Engineer: An arginine stands out at this site, on a helix beside a hydrophobic patch. The target is ArsD, the arsenical resistance operon repressor from Listeria grayi: MREIICYCLQDDPESEELEIFRETKKAIETEAFKRIMEKTPEMQLYIKTDSPEAFRKNRLVAQKLVDEGEAAFPLVFLDGAIYRSGKFIEMKELAALLNIGISIQREEE

The starting antibody Fv, numbered sequentially along each chain, is: VH: EVQLVESGGGVVQPGRSLRLSCAASGFYFFVSPMHWVRQAPGRGLEWVAVIFPFGYGIHYVDSVKGRFTISRDNSKNTLYLQMNSLRAEDTAVYFCASIAEDLSSEDDYWGQGTLVTVSS VL: DIQMTQSPSSLSASVGDRVTITCRASQSIGKGLNWYQQKPGKAPNLLIFAASRLHSGVPSRFSGSGSGTEFTLTISSLQPEDFAAYYCLQYGTALLTFGQGTRLEIK

Structure prediction before any mutation:
Amino acid sequence: MREIICYCLQDDPESEELEIFRETKKAIETEAFKRIMEKTPEMQLYIKTDSPEAFRKNRLVAQKLVDEGEAAFPLVFLDGAIYRSGKFIEMKELAALLNIGISIQREEE
Amino acid sequence: EVQLVESGGGVVQPGRSLRLSCAASGFYFFVSPMHWVRQAPGRGLEWVAVIFPFGYGIHYVDSVKGRFTISRDNSKNTLYLQMNSLRAEDTAVYFCASIAEDLSSEDDYWGQGTLVTVSS
Amino acid sequence: DIQMTQSPSSLSASVGDRVTITCRASQSIGKGLNWYQQKPGKAPNLLIFAASRLHSGVPSRFSGSGSGTEFTLTISSLQPEDFAAYYCLQYGTALLTFGQGTRLEIK
Repeated sequence: MREIICYCLQDDPESEELEIFRETKKAIETEAFKRIMEKTPEMQLYIKTDSPEAFRKNRLVAQKLVDEGEAAFPLVFLDGAIYRSGKFIEMKELAALLNIGISIQREEE
Repeated sequence: EVQLVESGGGVVQPGRSLRLSCAASGFYFFVSPMHWVRQAPGRGLEWVAVIFPFGYGIHYVDSVKGRFTISRDNSKNTLYLQMNSLRAEDTAVYFCASIAEDLSSEDDYWGQGTLVTVSS
Repeated sequence: DIQMTQSPSSLSASVGDRVTITCRASQSIGKGLNWYQQKPGKAPNLLIFAASRLHSGVPSRFSGSGSGTEFTLTISSLQPEDFAAYYCLQYGTALLTFGQGTRLEIK
């Protein structure tokens, strides 16, 4: 099961990457995707101003903020490990990370 | 404004091929399952094929398996249908669509259709 | 594969009548069913999604009900613009299936 969790210090309604991330999360949670997938990837986005507790509860996130400050963010986790720091995940990269479905689909055929 | 615009229809002889295109704009094509639906003159709607984003799956109605290939190019926001070994019964208006397939979302978009006529 | 049986195939009615169209699925599809209206030369328009939810802009005289295998579309007081073809569409599986359609004609 794939898990992608992003931590951002503040929301940016102009950010294409944030909007794409949110729309991708919405899409994979639909009934259409659930019907064709055995296990749905988990996606989560935390904005510090909305969810400050999430930043305190994750020790790696808290440590990054202390050690590197704002420069460490956005902070992207893949399957519980830091995947990217200081830059958000790009659209083609997100698509590649989510491309587990081909293997699952072929095994079930 | 959402737009789906099909092209590539025409008149062809049986056994020949056509490639349909559907140009999409105004919605998040990148994350959308996309469908082809056809309607023979004077007949009902028939679902033809779907392609999911991220490589999650492709499905066809039985009557077109092995002859038709659905594909997408996310960089061009374009859906395709390659139709090989065309038969008279493939004559129809072909619609591309993003169908409301969720219990909470009403987003449902259709093109105007493109006519494919297969006759000798 | 899921079979969708839509009835009646055609129906004559007068303005003001109450009309009911049904679709039956060969196995349970939960609430995974849409109703569409189609006028000649046009693409289908969504009326009802998720079996019972009214699409934005659709008049309240349209309603949908059902779950599982039996579904109905009801027009409570028929208007002149409602004479059209109607289709159900199931999306309870990865293969989508339309009902055969119902032609609603003026009496």

Analyst: That is target Arg35, near Phe33 and Ile36. All the structures and binding changes here are computed predictions, not observations.

Engineer: Heavy-chain Tyr56, in CDR-H2, contacts target Phe33, Met37 and Leu98 and hydrogen-bonds to the Leu98 backbone. Does changing tyrosine 56 to leucine strengthen or weaken the complex?

Analyst: It strengthens it in the prediction and becomes the incumbent. Leucine meets target Phe33, Asn99 and Ile102. Heavy-chain Phe54 and Glu101 gain backbone hydrogen bonds to target Asn99 and Ala32, respectively, though heavy-chain Asp102 nears the like-charged target Glu31. A compact hydrophobe probably lets the loop settle better.

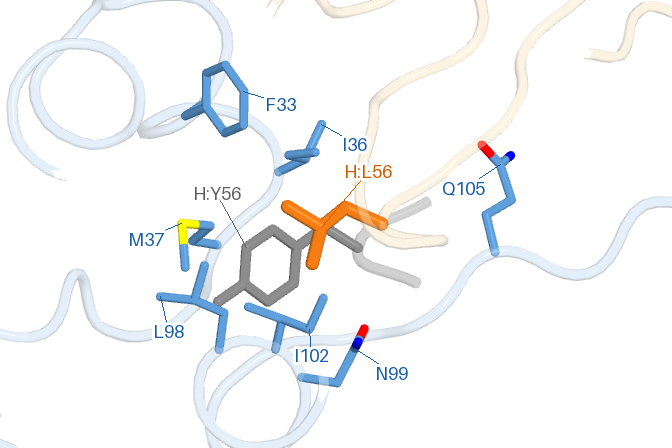
Heavy-chain tyrosine 56 to leucine near target Phe33 and Ile102, with the old side chain gray, the new orange and target residues blue. Throughout, dashed lines are the polar contacts of just the one model drawn; only those that persist from model to model count as bonds in the text.

Engineer: Is a variant taking that leucine 56 to aspartate worth pursuing?

Analyst: No, predicted binding is far worse, with no reliable pose. Burying a charge against target Phe33 and Ile102 is probably costly.

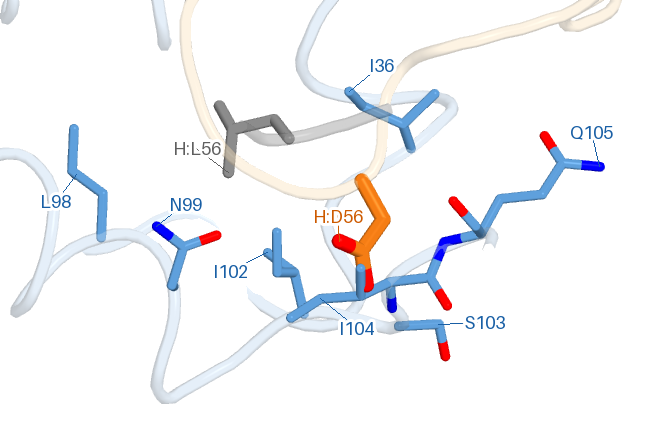
Heavy-chain leucine 56 to aspartate, overlaid on the earlier pose near target Leu98 and Ile102.

Engineer: Heavy-chain Phe52 rests against target Ala32, Phe33 and Ile36. What's the verdict on phenylalanine 52 to tyrosine?

Analyst: Favourable: modelled binding improves, and we keep it. The ring retains its packing while hydrogen bonds form to target Arg35 and the Ala32 backbone. The hydroxyl seems to find partners at the patch's polar edge.

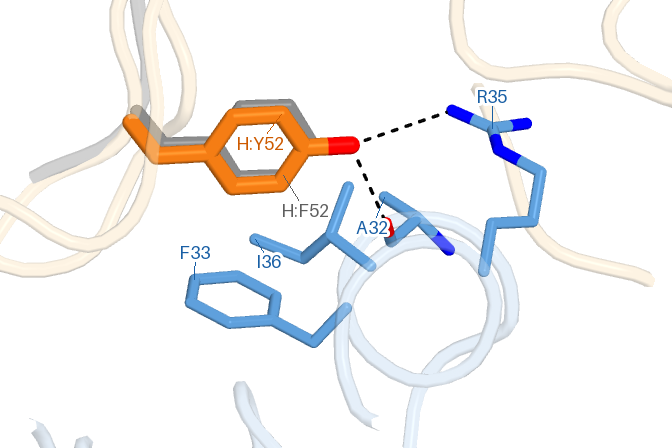
Heavy-chain phenylalanine 52 to tyrosine beside target Ala32 and Arg35.

Engineer: Light-chain Tyr91, in CDR-L3, hydrogen-bonds through its backbone to target Arg35. Does tyrosine 91 to phenylalanine help or hurt?

Analyst: It's predicted to help, and joins the incumbent. The backbone bond persists, so the contacts don't explain the gain.

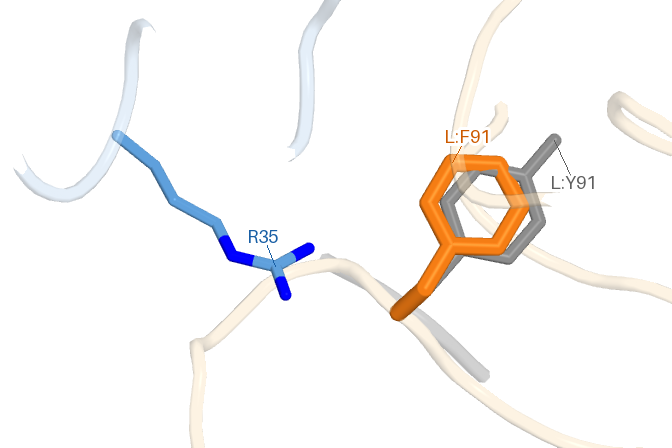
Light-chain tyrosine 91 to phenylalanine beside target Arg35.

Engineer: Heavy-chain Gly57 has no lasting target contact. Is glycine 57 to arginine worth pursuing?

Analyst: No, computed binding falls sharply and the placement becomes uncertain. CDR-H2 may need glycine's small size or backbone freedom.

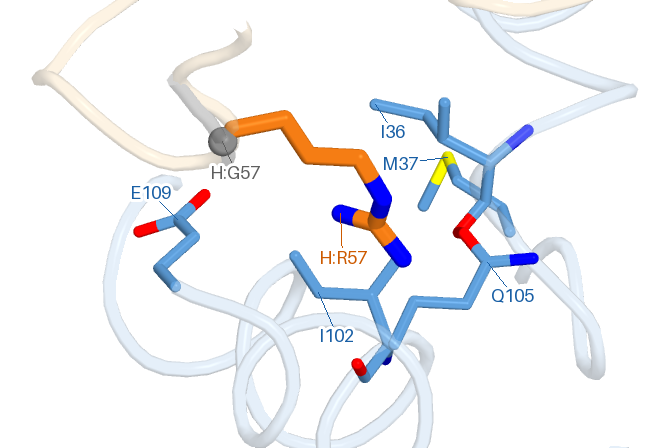
Heavy-chain glycine 57 to arginine, overlaid on the earlier pose near target Ile36 and Glu109.

Engineer: Back at light-chain Phe91, with its backbone bond to target Arg35, what's the verdict on phenylalanine 91 to glutamate?

Analyst: Unfavourable, with much weaker predicted binding and no dependable pose. A nearby arginine doesn't guarantee a salt bridge, and the ring may be needed to support the loop.

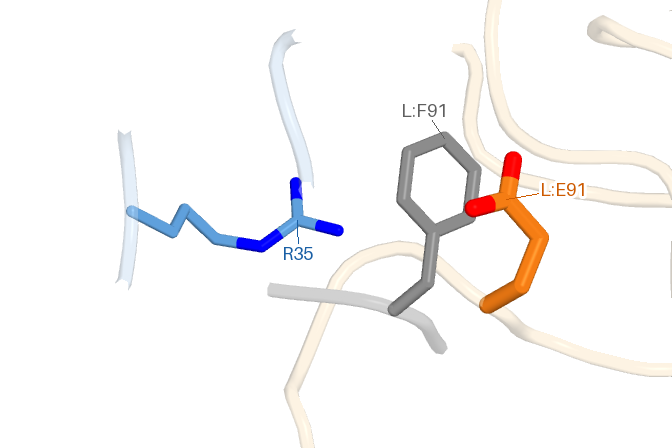
Light-chain phenylalanine 91 to glutamate with target Arg35.

Engineer: Light-chain Thr93 also bonds to target Arg35 through its backbone. Does threonine 93 to serine strengthen or weaken the complex?

Analyst: Neither, in the model, so threonine stays. Serine keeps the bond, which apparently doesn't depend on the methyl group.

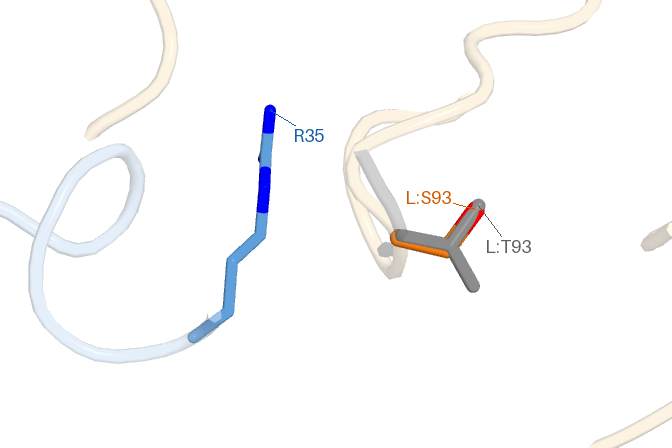
Light-chain threonine 93 to serine near target Arg35.

Engineer: Light-chain Ala94 only grazes target Arg35 and Ile36. Is alanine 94 to isoleucine worth pursuing?

Analyst: Not for binding, which is predicted to stay about level, so alanine remains. Both the isoleucine and heavy-chain Leu56 gain contact with target Ile36, but extra contact needn't mean extra affinity.

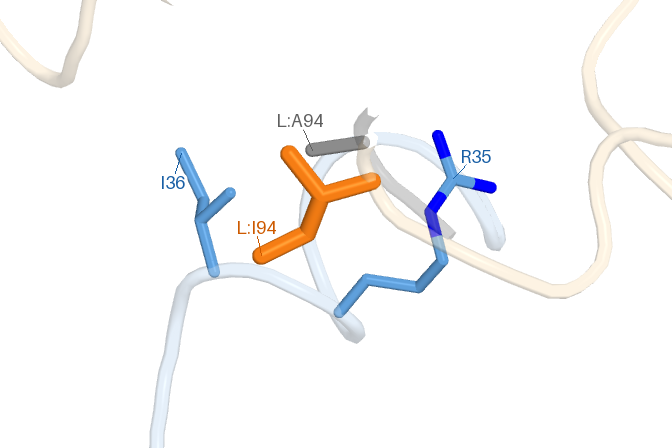
Light-chain alanine 94 to isoleucine near target Arg35 and Ile36.

Engineer: Heavy-chain Phe30, in CDR-H1, covers target Ile20, Glu23 and Met91. Heavy-chain Glu101, in CDR-H3, salt-bridges to target Arg35 and meets Ala32 through packing and a backbone bond. What's the verdict on phenylalanine 30 to isoleucine together with glutamate 101 to aspartate?

Analyst: Strongly unfavourable in the prediction, with no convincing pose. Isoleucine may cover less surface and aspartate may fall short of the arginine, but their effects can't be separated.

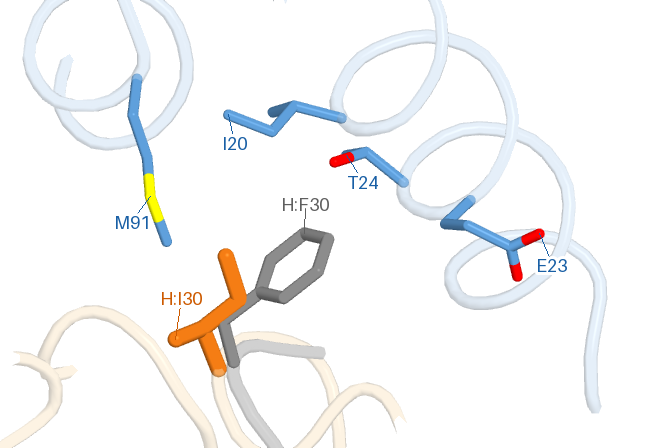
Heavy-chain phenylalanine 30 to isoleucine, overlaid on the earlier pose near target Ile20 and Met91.

Engineer: Does heavy-chain glutamate 101 to tyrosine, alone, strengthen or weaken the complex?

Analyst: It greatly weakens the modelled complex. Tyrosine lies against target Thr30, Ala32 and Phe33, but the salt bridge and backbone bond disappear. Heavy-chain Tyr52 loses target Ala32, and heavy-chain Val31 loses target Ala27. The ring probably displaces its neighbours as well as removing a useful charge.

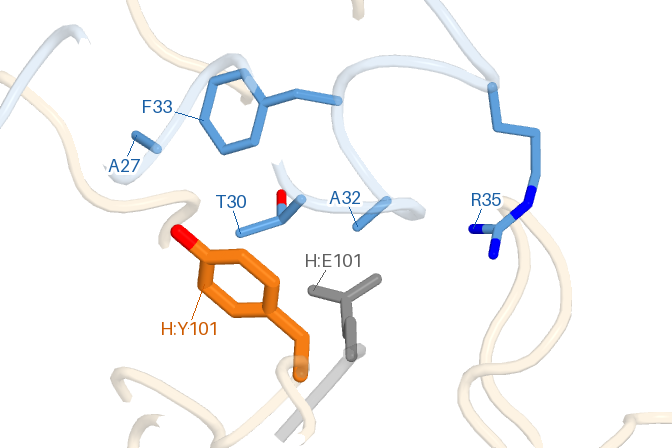
Heavy-chain glutamate 101 to tyrosine among target Thr30, Ala32, Phe33 and Arg35.

Engineer: Heavy-chain Gly55 just brushes target Asn99 and Arg106. Is glycine 55 to aspartate worth pursuing?

Analyst: Not for binding; the prediction hardly moves, and we keep glycine. Aspartate only skims target Asn99 and probably faces solvent.

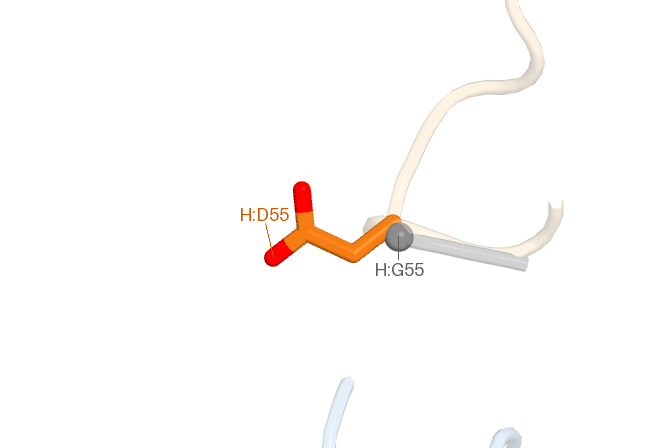
Heavy-chain glycine 55 to aspartate, with no target residue close enough to draw.

Engineer: In the incumbent, heavy-chain Leu56 nestles among target Phe33, Leu98, Asn99 and Ile102. What's the verdict on leucine 56 to serine?

Analyst: Unfavourable: expected binding drops steeply, without a trustworthy pose. Serine is uncharged, so both it and aspartate likely suffer from leaving the hydrophobic patch unfilled.

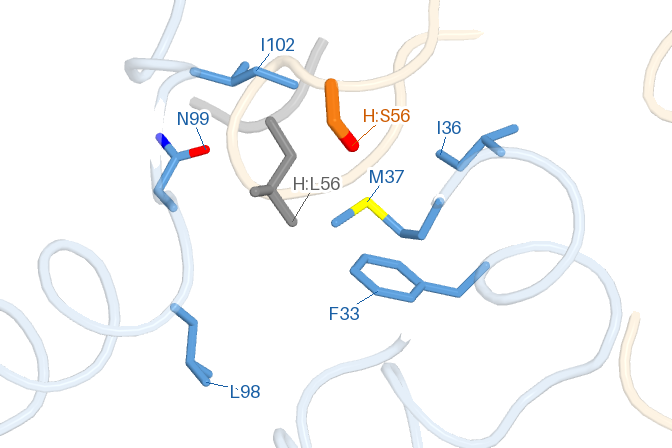
Heavy-chain leucine 56 to serine near target Phe33, Leu98 and Ile102.

Engineer: Light-chain Gly92 makes only glancing contact with target Arg35. Does glycine 92 to alanine strengthen or weaken the complex?

Analyst: Neither, as computed, so the incumbent stands. Alanine is equally marginal, its methyl apparently finding nothing to pack against.

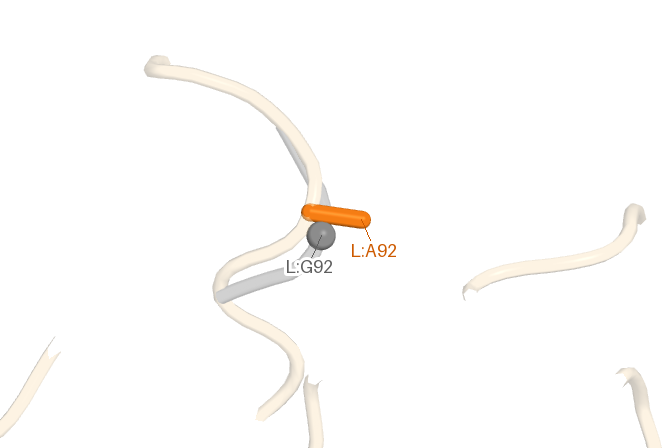
Light-chain glycine 92 to alanine, with no target residue within drawing range.

Engineer: Returning to heavy-chain Gly57, which has no steady partner, is glycine 57 to isoleucine worth pursuing?

Analyst: No, it's predicted to bind far worse. Isoleucine reaches target Ile36, and heavy-chain Lys65 meets target Glu109. But heavy-chain Phe54 loses target Thr24 and its bond to Asn99, while heavy-chain Leu56 loses target Leu98. As with arginine, bulk here probably disturbs the loop.

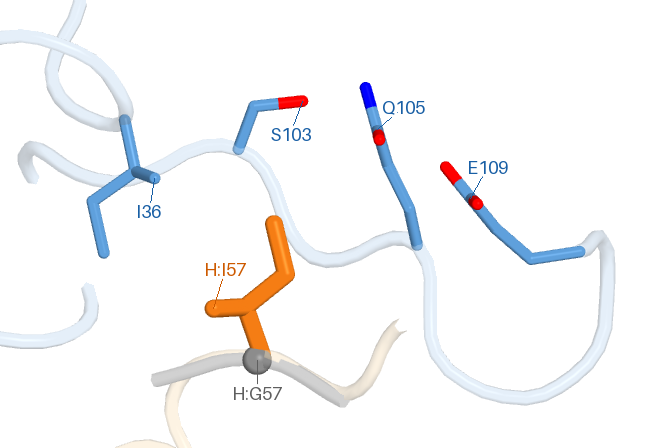
Heavy-chain glycine 57 to isoleucine near target Ile36 and Glu109.

Engineer: Light-chain Gly32, in CDR-L1, has no persistent contact, and light-chain Gly92 skims target Arg35. What's the verdict on glycine 32 to leucine with glycine 92 to lysine?

Analyst: Favourable: predicted binding improves, and both enter the incumbent. Leucine packs against target Glu31, while lysine only grazes Arg35. Added packing or positive charge near an acidic surface could help, but neither replacement is isolated.

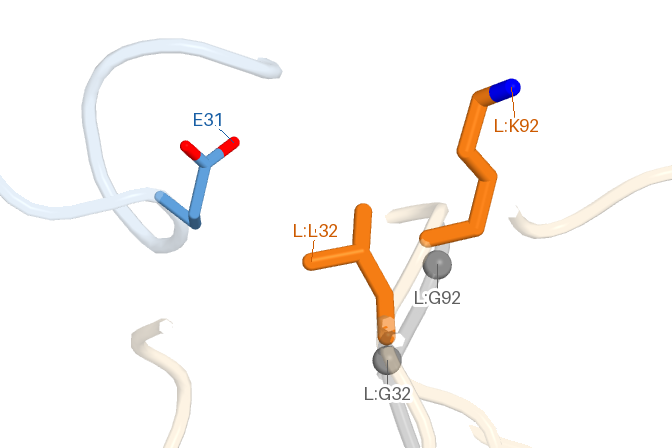
Light-chain glycine 32 to leucine and glycine 92 to lysine, with target Glu31.

Engineer: Heavy-chain Asp102 touches target Thr30 and hydrogen-bonds to the Glu31 backbone, close to that residue's negative charge. Does aspartate 102 to proline strengthen or weaken the complex?

Analyst: It weakens it greatly in the model, leaving the pose unresolved. Proline removes the like charge, but can't make that side-chain bond and may distort CDR-H3.

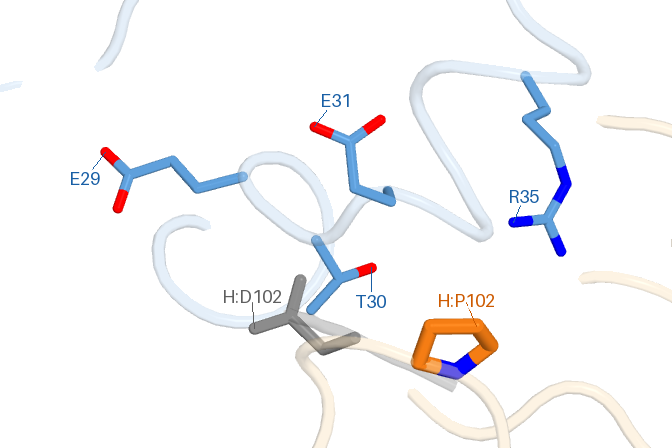
Heavy-chain aspartate 102 to proline near target Thr30 and Glu31.

Engineer: Heavy-chain Tyr28 hydrogen-bonds to target Glu19 and leans on it and Glu23. Heavy-chain Tyr52 spans target Ala32, Phe33, Arg35 and Ile36. Is tyrosine 28 to aspartate with tyrosine 52 to valine worth pursuing?

Analyst: No, predicted binding is much poorer, with no settled pose. Aspartate may repel the glutamates, and valine lacks both ring and hydroxyl. Either or both could be responsible.

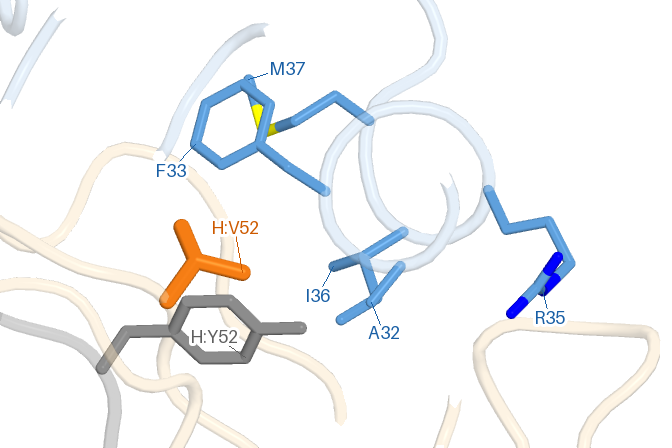
Heavy-chain tyrosine 52 to valine near target Ala32, Phe33 and Arg35.

Engineer: Which design comes out best overall?

Analyst: The incumbent, with heavy-chain Tyr52 and Leu56 and light-chain Leu32, Phe91 and Lys92. It has a confidently modelled interface and far better predicted binding than the start: VH: EVQLVESGGGVVQPGRSLRLSCAASGFYFFVSPMHWVRQAPGRGLEWVAVIYPFGLGIHYVDSVKGRFTISRDNSKNTLYLQMNSLRAEDTAVYFCASIAEDLSSEDDYWGQGTLVTVSS VL: DIQMTQSPSSLSASVGDRVTITCRASQSIGKLLNWYQQKPGKAPNLLIFAASRLHSGVPSRFSGSGSGTEFTLTISSLQPEDFAAYYCLQFKTALLTFGQGTRLEIK

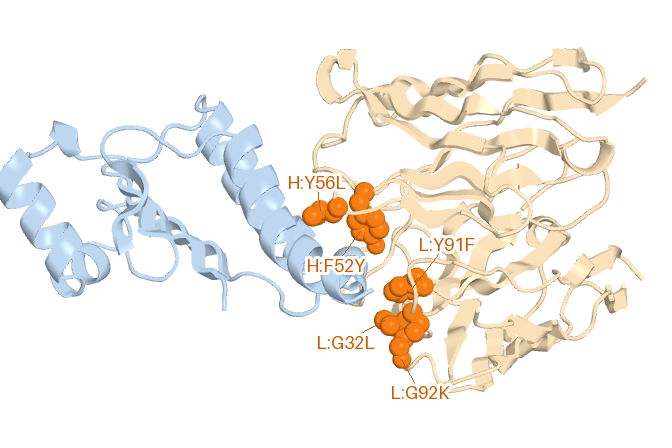
The final complex, with the target pale blue, the binder pale orange and side chains differing from the start as orange spheres.

Engineer: So what does this target want from a binder?

Analyst: The predictions favour hydrophobic cover over target Phe33, Leu98 and Ile102, with leucine at heavy-chain 56 and, beside it, Phe54, which is never varied. Around target Ala32 and Arg35, they favour a hydrogen-bonding aromatic at heavy-chain 52, glutamate at heavy-chain 101, and backbone bonds from light-chain Phe91 and Thr93.

Heavy-chain Asp102 and light-chain Leu32 meet target Glu31, while heavy-chain Tyr28 and Phe30 cover the helix from target Glu19 to Glu23. The evidence for that leucine, light-chain Lys92 and those rings comes only from paired replacements.

The predictions argue against small polar or acidic residues at heavy-chain 56, bulk at heavy-chain 57, tyrosine at heavy-chain 101, proline at heavy-chain 102 and glutamate at light-chain 91. New contacts appear to pay only when the existing network survives.